Researcher: The target is a putative transcriptional regulator of the Fis family, from Shewanella.

Target sequence: MKKSDKKIEHNIREALTQVCETALENVEGFEWLTHRVHYGNVAGSIQITCVFGSSSELSSAKSAQHDEYLYQLIKLALSSIDIDIKDIKRHVSFECEDPYTKSKRTLCDVSDLA

Starting nanobody, numbered sequentially like the target: QVQLQESGGGLVQAGGSLRLSCAASRSLLLGWVMNWYRQPPGMQRELVATIDYNGRTDYADSVKGRFTISRDRARNTVYLQMNSLKPEDTGVYYCNAEELVPPNGGPQDYWGQGTQVTVSS

The predicted pose of the binder on its target:
Amino acid sequence: MKKSDKKIEHNIREALTQVCETALENVEGFEWLTHRVHYGNVAGSIQITCVFGSSSELSSAKSAQHDEYLYQLIKLALSSIDIDIKDIKRHVSFECEDPYTKSKRTLCDVSDLA
Amino acid sequence: QVQLQESGGGLVQAGGSLRLSCAASRSLLLGWVMNWYRQPPGMQRELVATIDYNGRTDYADSVKGRFTISRDRARNTVYLQMNSLKPEDTGVYYCNAEELVPPNGGPQDYWGQGTQVTVSS
Repeated sequence: MKKSDKKIEHNIREALTQVCETALENVEGFEWLTHRVHYGNVAGSIQITCVFGSSSELSSAKSAQHDEYLYQLIKLALSSIDIDIKDIKRHVSFECEDPYTKSKRTLCDVSDLA
Repeated sequence: QVQLQESGGGLVQAGGSLRLSCAASRSLLLGWVMNWYRQPPGMQRELVATIDYNGRTDYADSVKGRFTISRDRARNTVYLQMNSLKPEDTGVYYCNAEELVPPNGGPQDYWGQGTQVTVSS
């Protein structure tokens, strides 16, 4: 991994940790997020997955337009580290925990970053 | 709703220092910009200093090098350290919180009540 890739990795992790902390305070049902990225094309390849505790909580969040809120929050966070995303909705997905495999997470997890 | 409370103003001799505090009623991190404004006697309110959620700062030219904005995230408090004060720095200082990505709508500002700073010669 190049020295510049390690700096970009650190900045992404810090920005998305702030997203996660903010979402935990403001978005009922939000639990954690993960991301993936290819360093050859950061702005084109970054993918963020926001995970909710249940399908009903995700549906409620969408009804309150908290999906739009999360899109803009992530876009702002990435822009602050000079990663400008043209169509943020192509880079963010929403999932819910399967009750059988649910993890007890209370903090952000950015483990997909190599 | 966000409530902001300024403190630390007062009377100080020219060349002296003061530290202003702005306590917020809740955590203001990602998506928030914190500002200090001042209103000199008989003049319009003017921007003095800015700090964003990443700690990036900016200053009015008239205070650059003398004033420092900073933040204590644990206490939800923003500070303005004012050194080498001049009579021209006299005025009411206001804390302002700017929400750039509100959960339910467009941009919104919140203001404190202000704290008086008087710099005597």

Modeller: The structures and binding effects are computed rather than measured, and could be mistaken.

Researcher: The first design changes the nanobody from L to G at position 30, V to L at position 101 and N to L at position 104. What happens?

Modeller: It is predicted to bind far worse, so the starting sequence remains the working design. L30, in the CDR1 loop, rests against the target's helical residues Q18, V19, L73 and A77. In CDR3, V101 meets target Y69 and Q72, while N104 only grazes target H66. The variant has no reliable pose. Glycine removes a nonpolar side chain that could be an anchor, but the blame cannot be divided among these replacements.

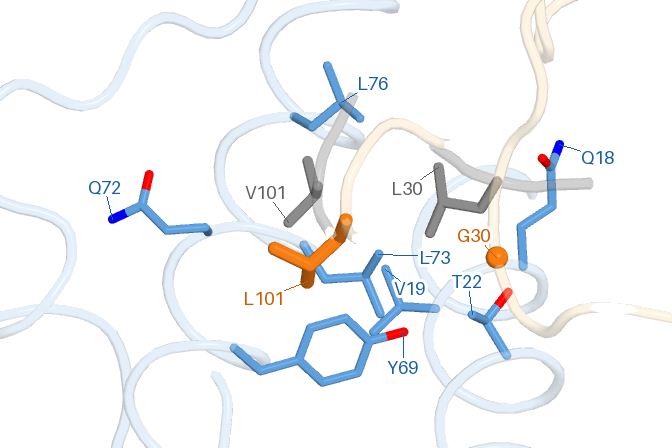
L to G at position 30 and V to L at position 101, overlaid on the earlier pose near target Q18, V19, Y69 and L73, with old side chains gray, new ones orange and target residues blue. The close-ups each come from a single predicted structure, whose polar contacts are dashed; the text follows the consensus of the predictions, so the two can differ.

Researcher: What about Y to D at position 53, in CDR2?

Modeller: Predicted affinity is about the same, and the working design keeps tyrosine. Y53 lies against target L76 and S80 and hydrogen bonds to the backbone of L76, whereas aspartate makes no lasting contact. New contacts, from binder L29 to target E21 and binder N54 to target S80, may offset the loss.

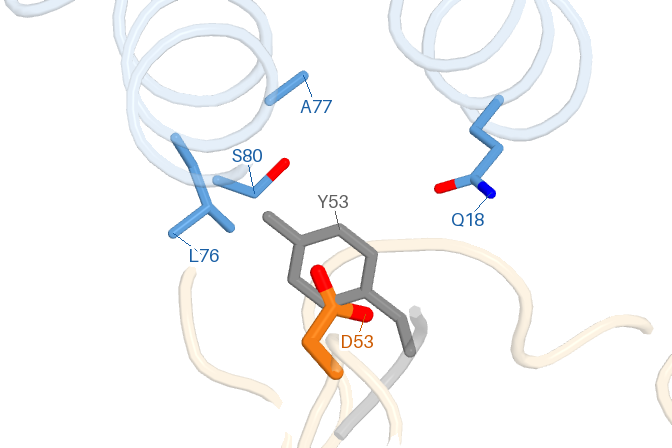
Y to D at position 53, with target L76, A77 and S80.

Researcher: And L to Y at position 30?

Modeller: That is expected to hurt greatly, and leucine stays. Its packing against target Q18, V19, L73 and A77 gives way to an uncertain pose. Tyrosine brings both a ring and a hydroxyl to a largely nonpolar patch, and this design alone cannot say which is the trouble.

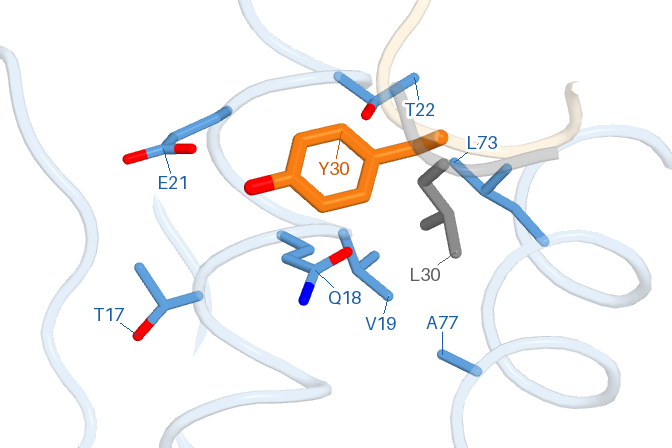
L to Y at position 30, overlaid on the earlier pose near target Q18, V19, L73 and A77.

Researcher: How does L to K at position 30 fare?

Modeller: Predicted affinity decreases sharply, so it is dropped. The binder has no dependable placement. Lysine probably puts a charge where leucine met target V19, L73 and A77, whose side chains cannot compensate it for the water it would lose.

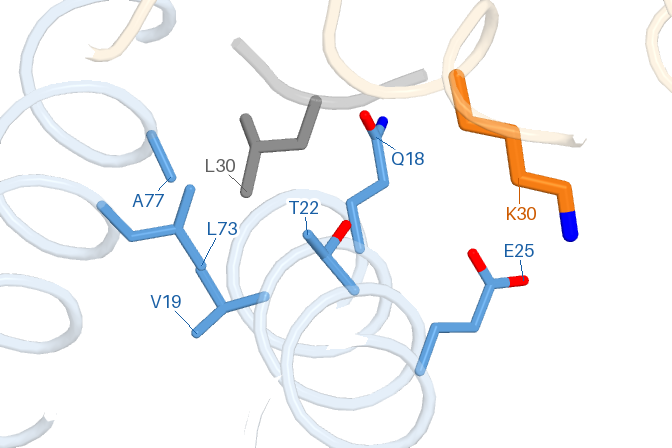
L to K at position 30, overlaid on the earlier pose near target V19, E25, L73 and A77.

Researcher: Suppose we combine L to I at position 28, L to I at position 30 and V to I at position 101.

Modeller: The design is predicted to bind about as well, and none of these carries forward. Binder position 28 has no stable contact either way. I30 keeps target Q18, L73 and A77 but loses V19, while I101 adds target L76 to Y69 and Q72. Binder L29 also picks up target Q18, and binder Y53 lets go of target S80. With the nonpolar chemistry preserved, the gains and losses seem to balance.

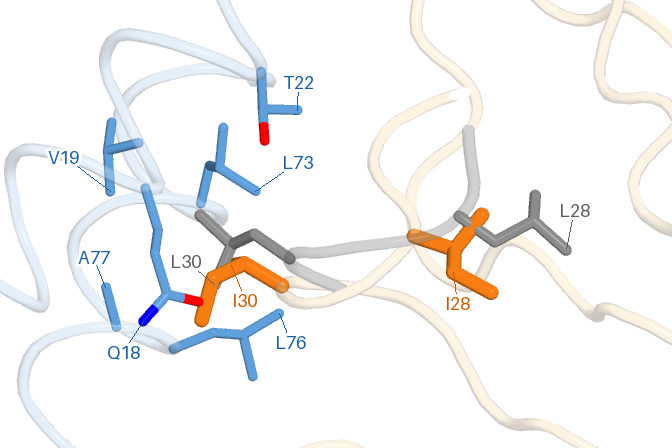
L to I at positions 28 and 30, with target Q18, V19, L73 and A77.

Researcher: What does R to A at position 56 do?

Modeller: It is expected to make little difference, and R56 is retained. Neither side chain at this CDR2 position holds a contact with the target, so there is apparently little to lose.

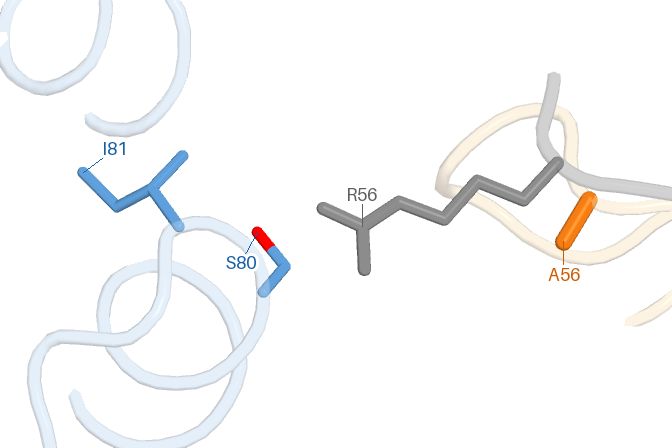
R to A at position 56, with target S80 and I81.

Researcher: And in CDR3, P to A at position 102?

Modeller: This is predicted to bind worse, so proline stays. P102 only brushes target Y69, yet with alanine the pose becomes unreliable. So light a contact does not explain the result. Proline restricts the backbone, and it may hold the loop so that binder V101 and P103 face the target.

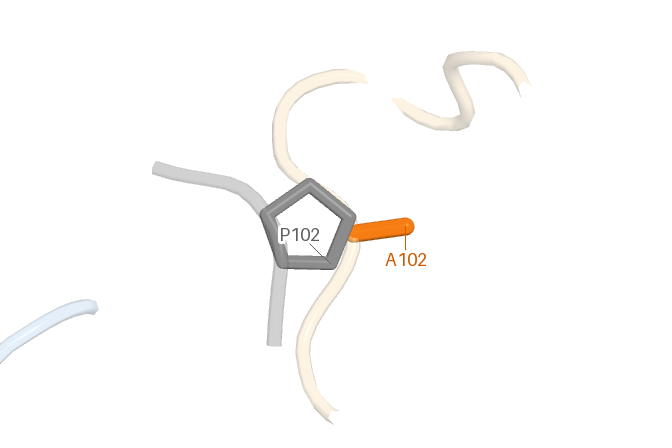
P to A at position 102, overlaid on the earlier pose, with no target residue near enough to draw.

Researcher: What about P to L at the same position, 102?

Modeller: Predicted affinity decreases steeply, and the working design is unchanged. Leucine offers more nonpolar surface near target Y69, but no trustworthy pose emerges. Like alanine, it lacks the ring that may shape this loop.

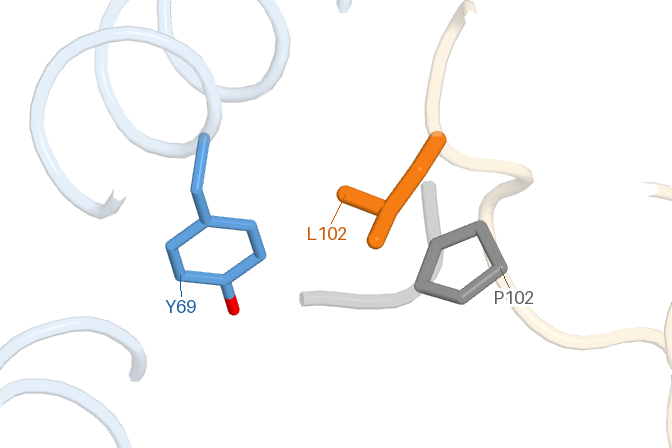
P to L at position 102, overlaid on the earlier pose near target Y69.

Researcher: How about L to S at position 30?

Modeller: It is expected to hurt, and is not kept. The pose is again uncertain. Small, polar serine probably cannot cover target Q18, V19, L73 and A77 as leucine does, though the contacts do not show why the loss is milder than with lysine or tyrosine.

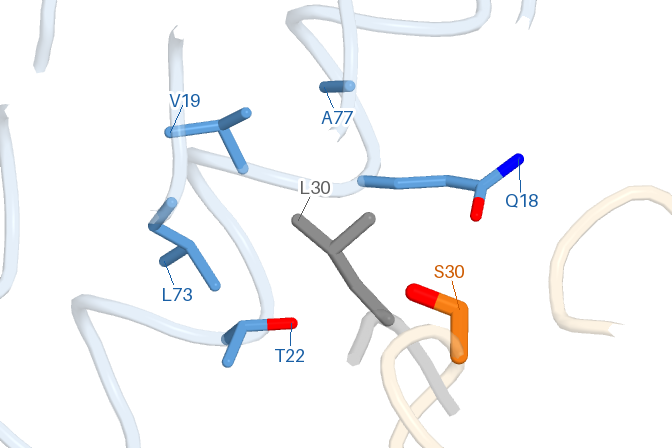
L to S at position 30, overlaid on the earlier pose near target Q18, V19, L73 and A77.

Researcher: And L to F at position 30?

Modeller: Predicted affinity increases, and this becomes the working design. F30 keeps leucine's contacts with target Q18, V19, L73 and A77 and also reaches L76. The broader nonpolar side chain seems to cover the patch more fully. Since a ring fits, tyrosine's hydroxyl is the likelier source of its trouble.

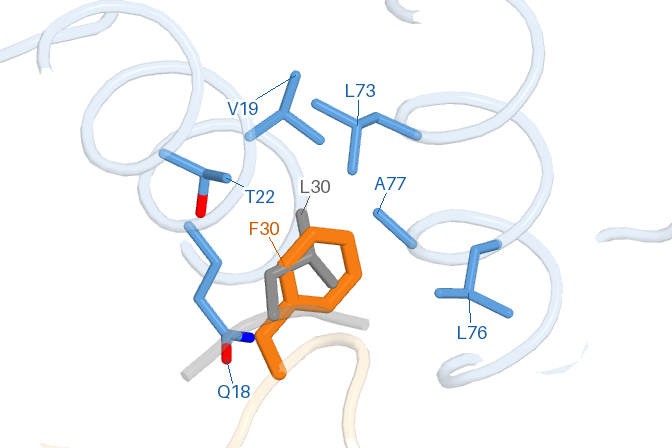
L to F at position 30, with target Q18, V19, L73, L76 and A77.

Researcher: On that background, what comes of N to T at position 54, V to D at position 101 and P to L at position 102?

Modeller: Together they are expected to hurt severely, and all are discarded. In the working design, N54 skims target S80, V101 sits against target Y69, Q72 and L73, and P102 grazes Y69. The variant cannot be placed reliably. Burying aspartate there could be costly, but leucine at 102 was already very damaging alone in the predictions, so the other replacements cannot be judged.

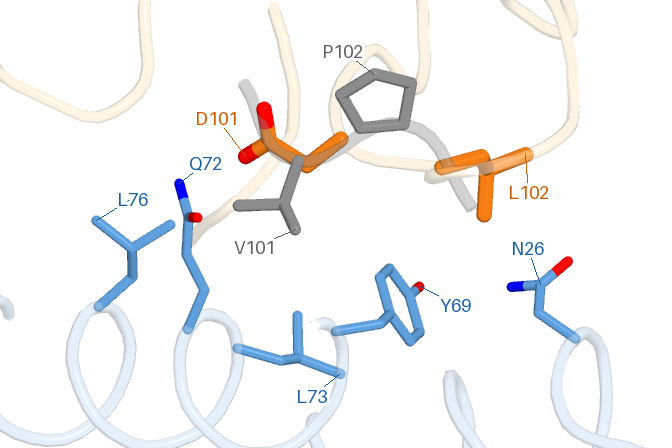
V to D at position 101 and P to L at position 102, with target N26, Y69, Q72 and L73.

Researcher: What happens with F to H at position 30?

Modeller: The design is predicted to bind much worse, so F30 remains. Phenylalanine's packing on target Q18, V19, L73, L76 and A77 is replaced by no clear pose. Histidine is aromatic too, but its smaller ring carries polar nitrogens, which probably suit this greasy surface poorly.

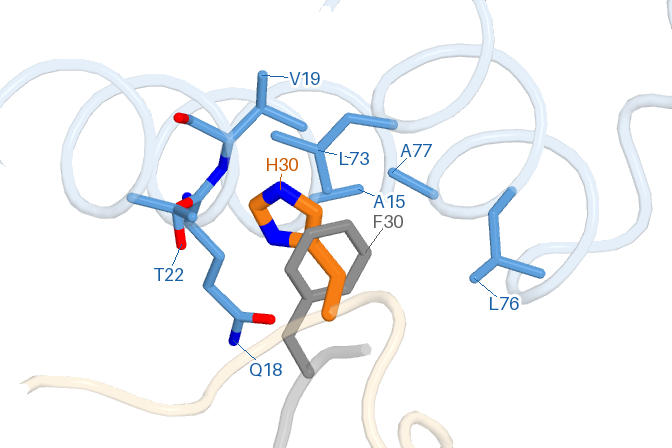
F to H at position 30, with target Q18, V19, L73, L76 and A77.

Researcher: And Y to F at position 53?

Modeller: That is expected to help, and F53 joins the working design. Both rings lie against target L76 and S80, and with F30 present, tyrosine already lacks its earlier backbone hydrogen bond. Shedding an unpaired hydroxyl may make the ring easier to bury, though the unchanged contacts cannot confirm that.

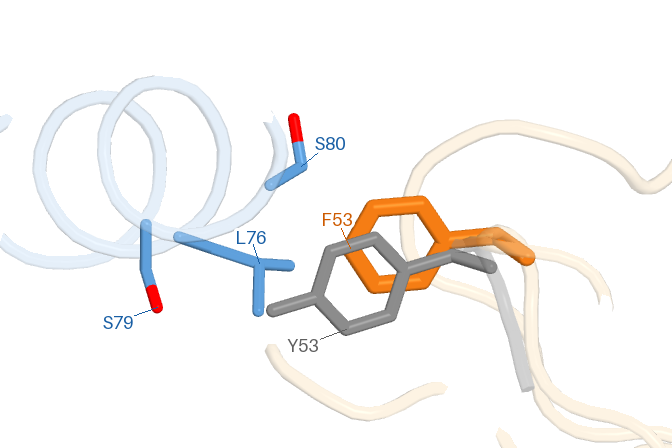
Y to F at position 53, with target L76, S79 and S80.

Researcher: What about P to I at position 102?

Modeller: Predicted affinity decreases greatly, and P102 stays. Its faint touch on target Y69 gives way to an unreliable pose. Branched isoleucine does not stand in for proline either, again suggesting that loop shape matters here.

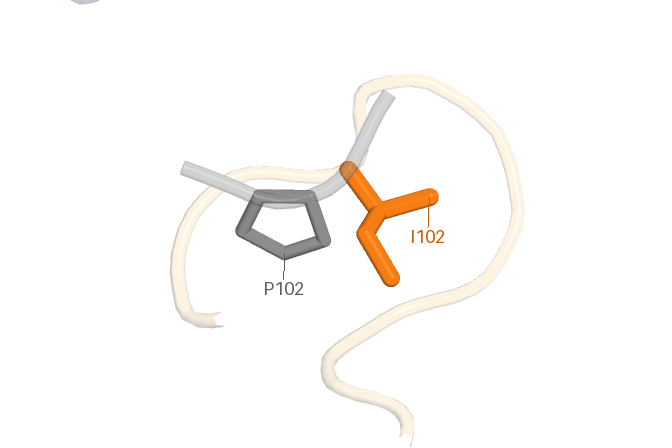
P to I at position 102, with no target residue near enough to draw.

Researcher: How do F to W at position 53, R to K at position 56 and E to K at position 98 do together?

Modeller: This combination is predicted to bind better, and all of it enters the working design. W53 meets target L76 and S80, as phenylalanine did. Binder positions 56 and 98, the latter in CDR3, have no persistent target contact before or after. The larger ring may bury more surface, or the added positive charge may act at a distance, but the contacts do not settle it and no single replacement earns the credit.

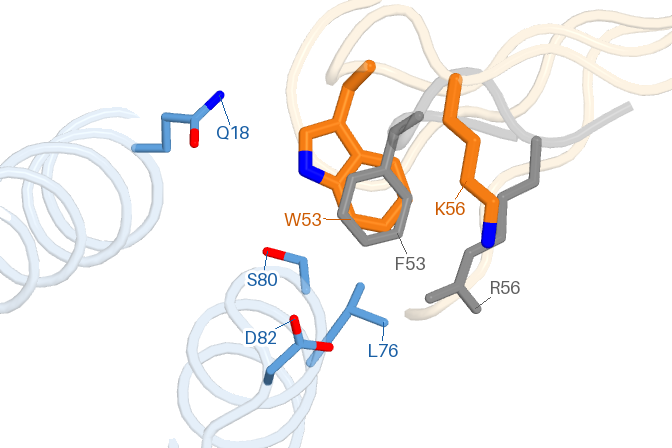
F to W at position 53 and R to K at position 56, with target L76, S80 and D82.

Researcher: And F to Y at position 30?

Modeller: It is expected to hurt badly, so phenylalanine is kept. Y30 touches the same target residues, Q18, V19, L73, L76 and A77, and adds hydrogen bonds to the backbone of L73 and A77, but the pose shifts. Accommodating the hydroxyl may cost more than those bonds return, which fits tyrosine's earlier showing here.

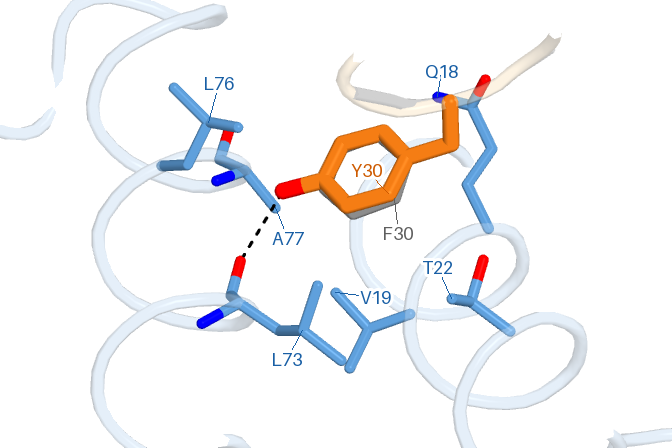
F to Y at position 30, with target Q18, V19, L73, L76 and A77.

Researcher: Which design is best overall?

Modeller: The one carrying F30, W53, K56 and K98. It is predicted to bind far better than the start, and its modelled interface is confident.

Its sequence: QVQLQESGGGLVQAGGSLRLSCAASRSLLFGWVMNWYRQPPGMQRELVATIDWNGKTDYADSVKGRFTISRDRARNTVYLQMNSLKPEDTGVYYCNAKELVPPNGGPQDYWGQGTQVTVSS

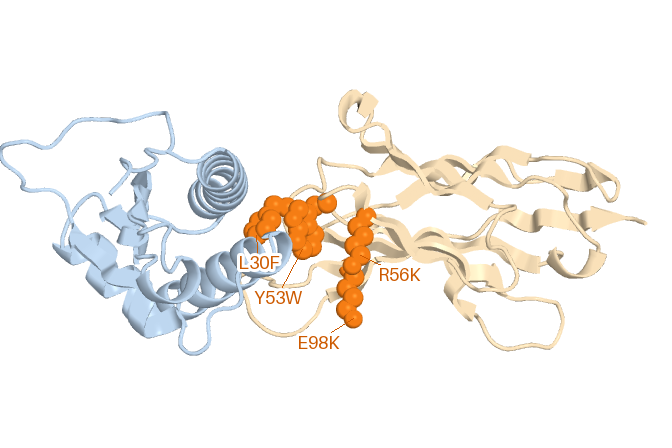
The whole final complex, with the target pale blue, the binder pale orange and side chains that differ from the start as orange spheres.

Researcher: What does this target want from a binder?

Modeller: The predictions favor nonpolar packing against its helices. Binder position 30 does best with phenylalanine, covering target Q18, V19, L73, L76 and A77. Position 53 is more forgiving, but favors a ring without a hydroxyl against target L76 and S80: phenylalanine, or tryptophan alongside K56 and K98. In CDR3, nonpolar residues complete the interface, with L100 on target L76, V101 on target Y69, Q72, L73 and L76, and P103 on target N26 and Y69. The predictions also favor keeping proline at binder position 102, however little it touches, and avoiding small, polar or charged side chains at position 30, even one that offers new hydrogen bonds.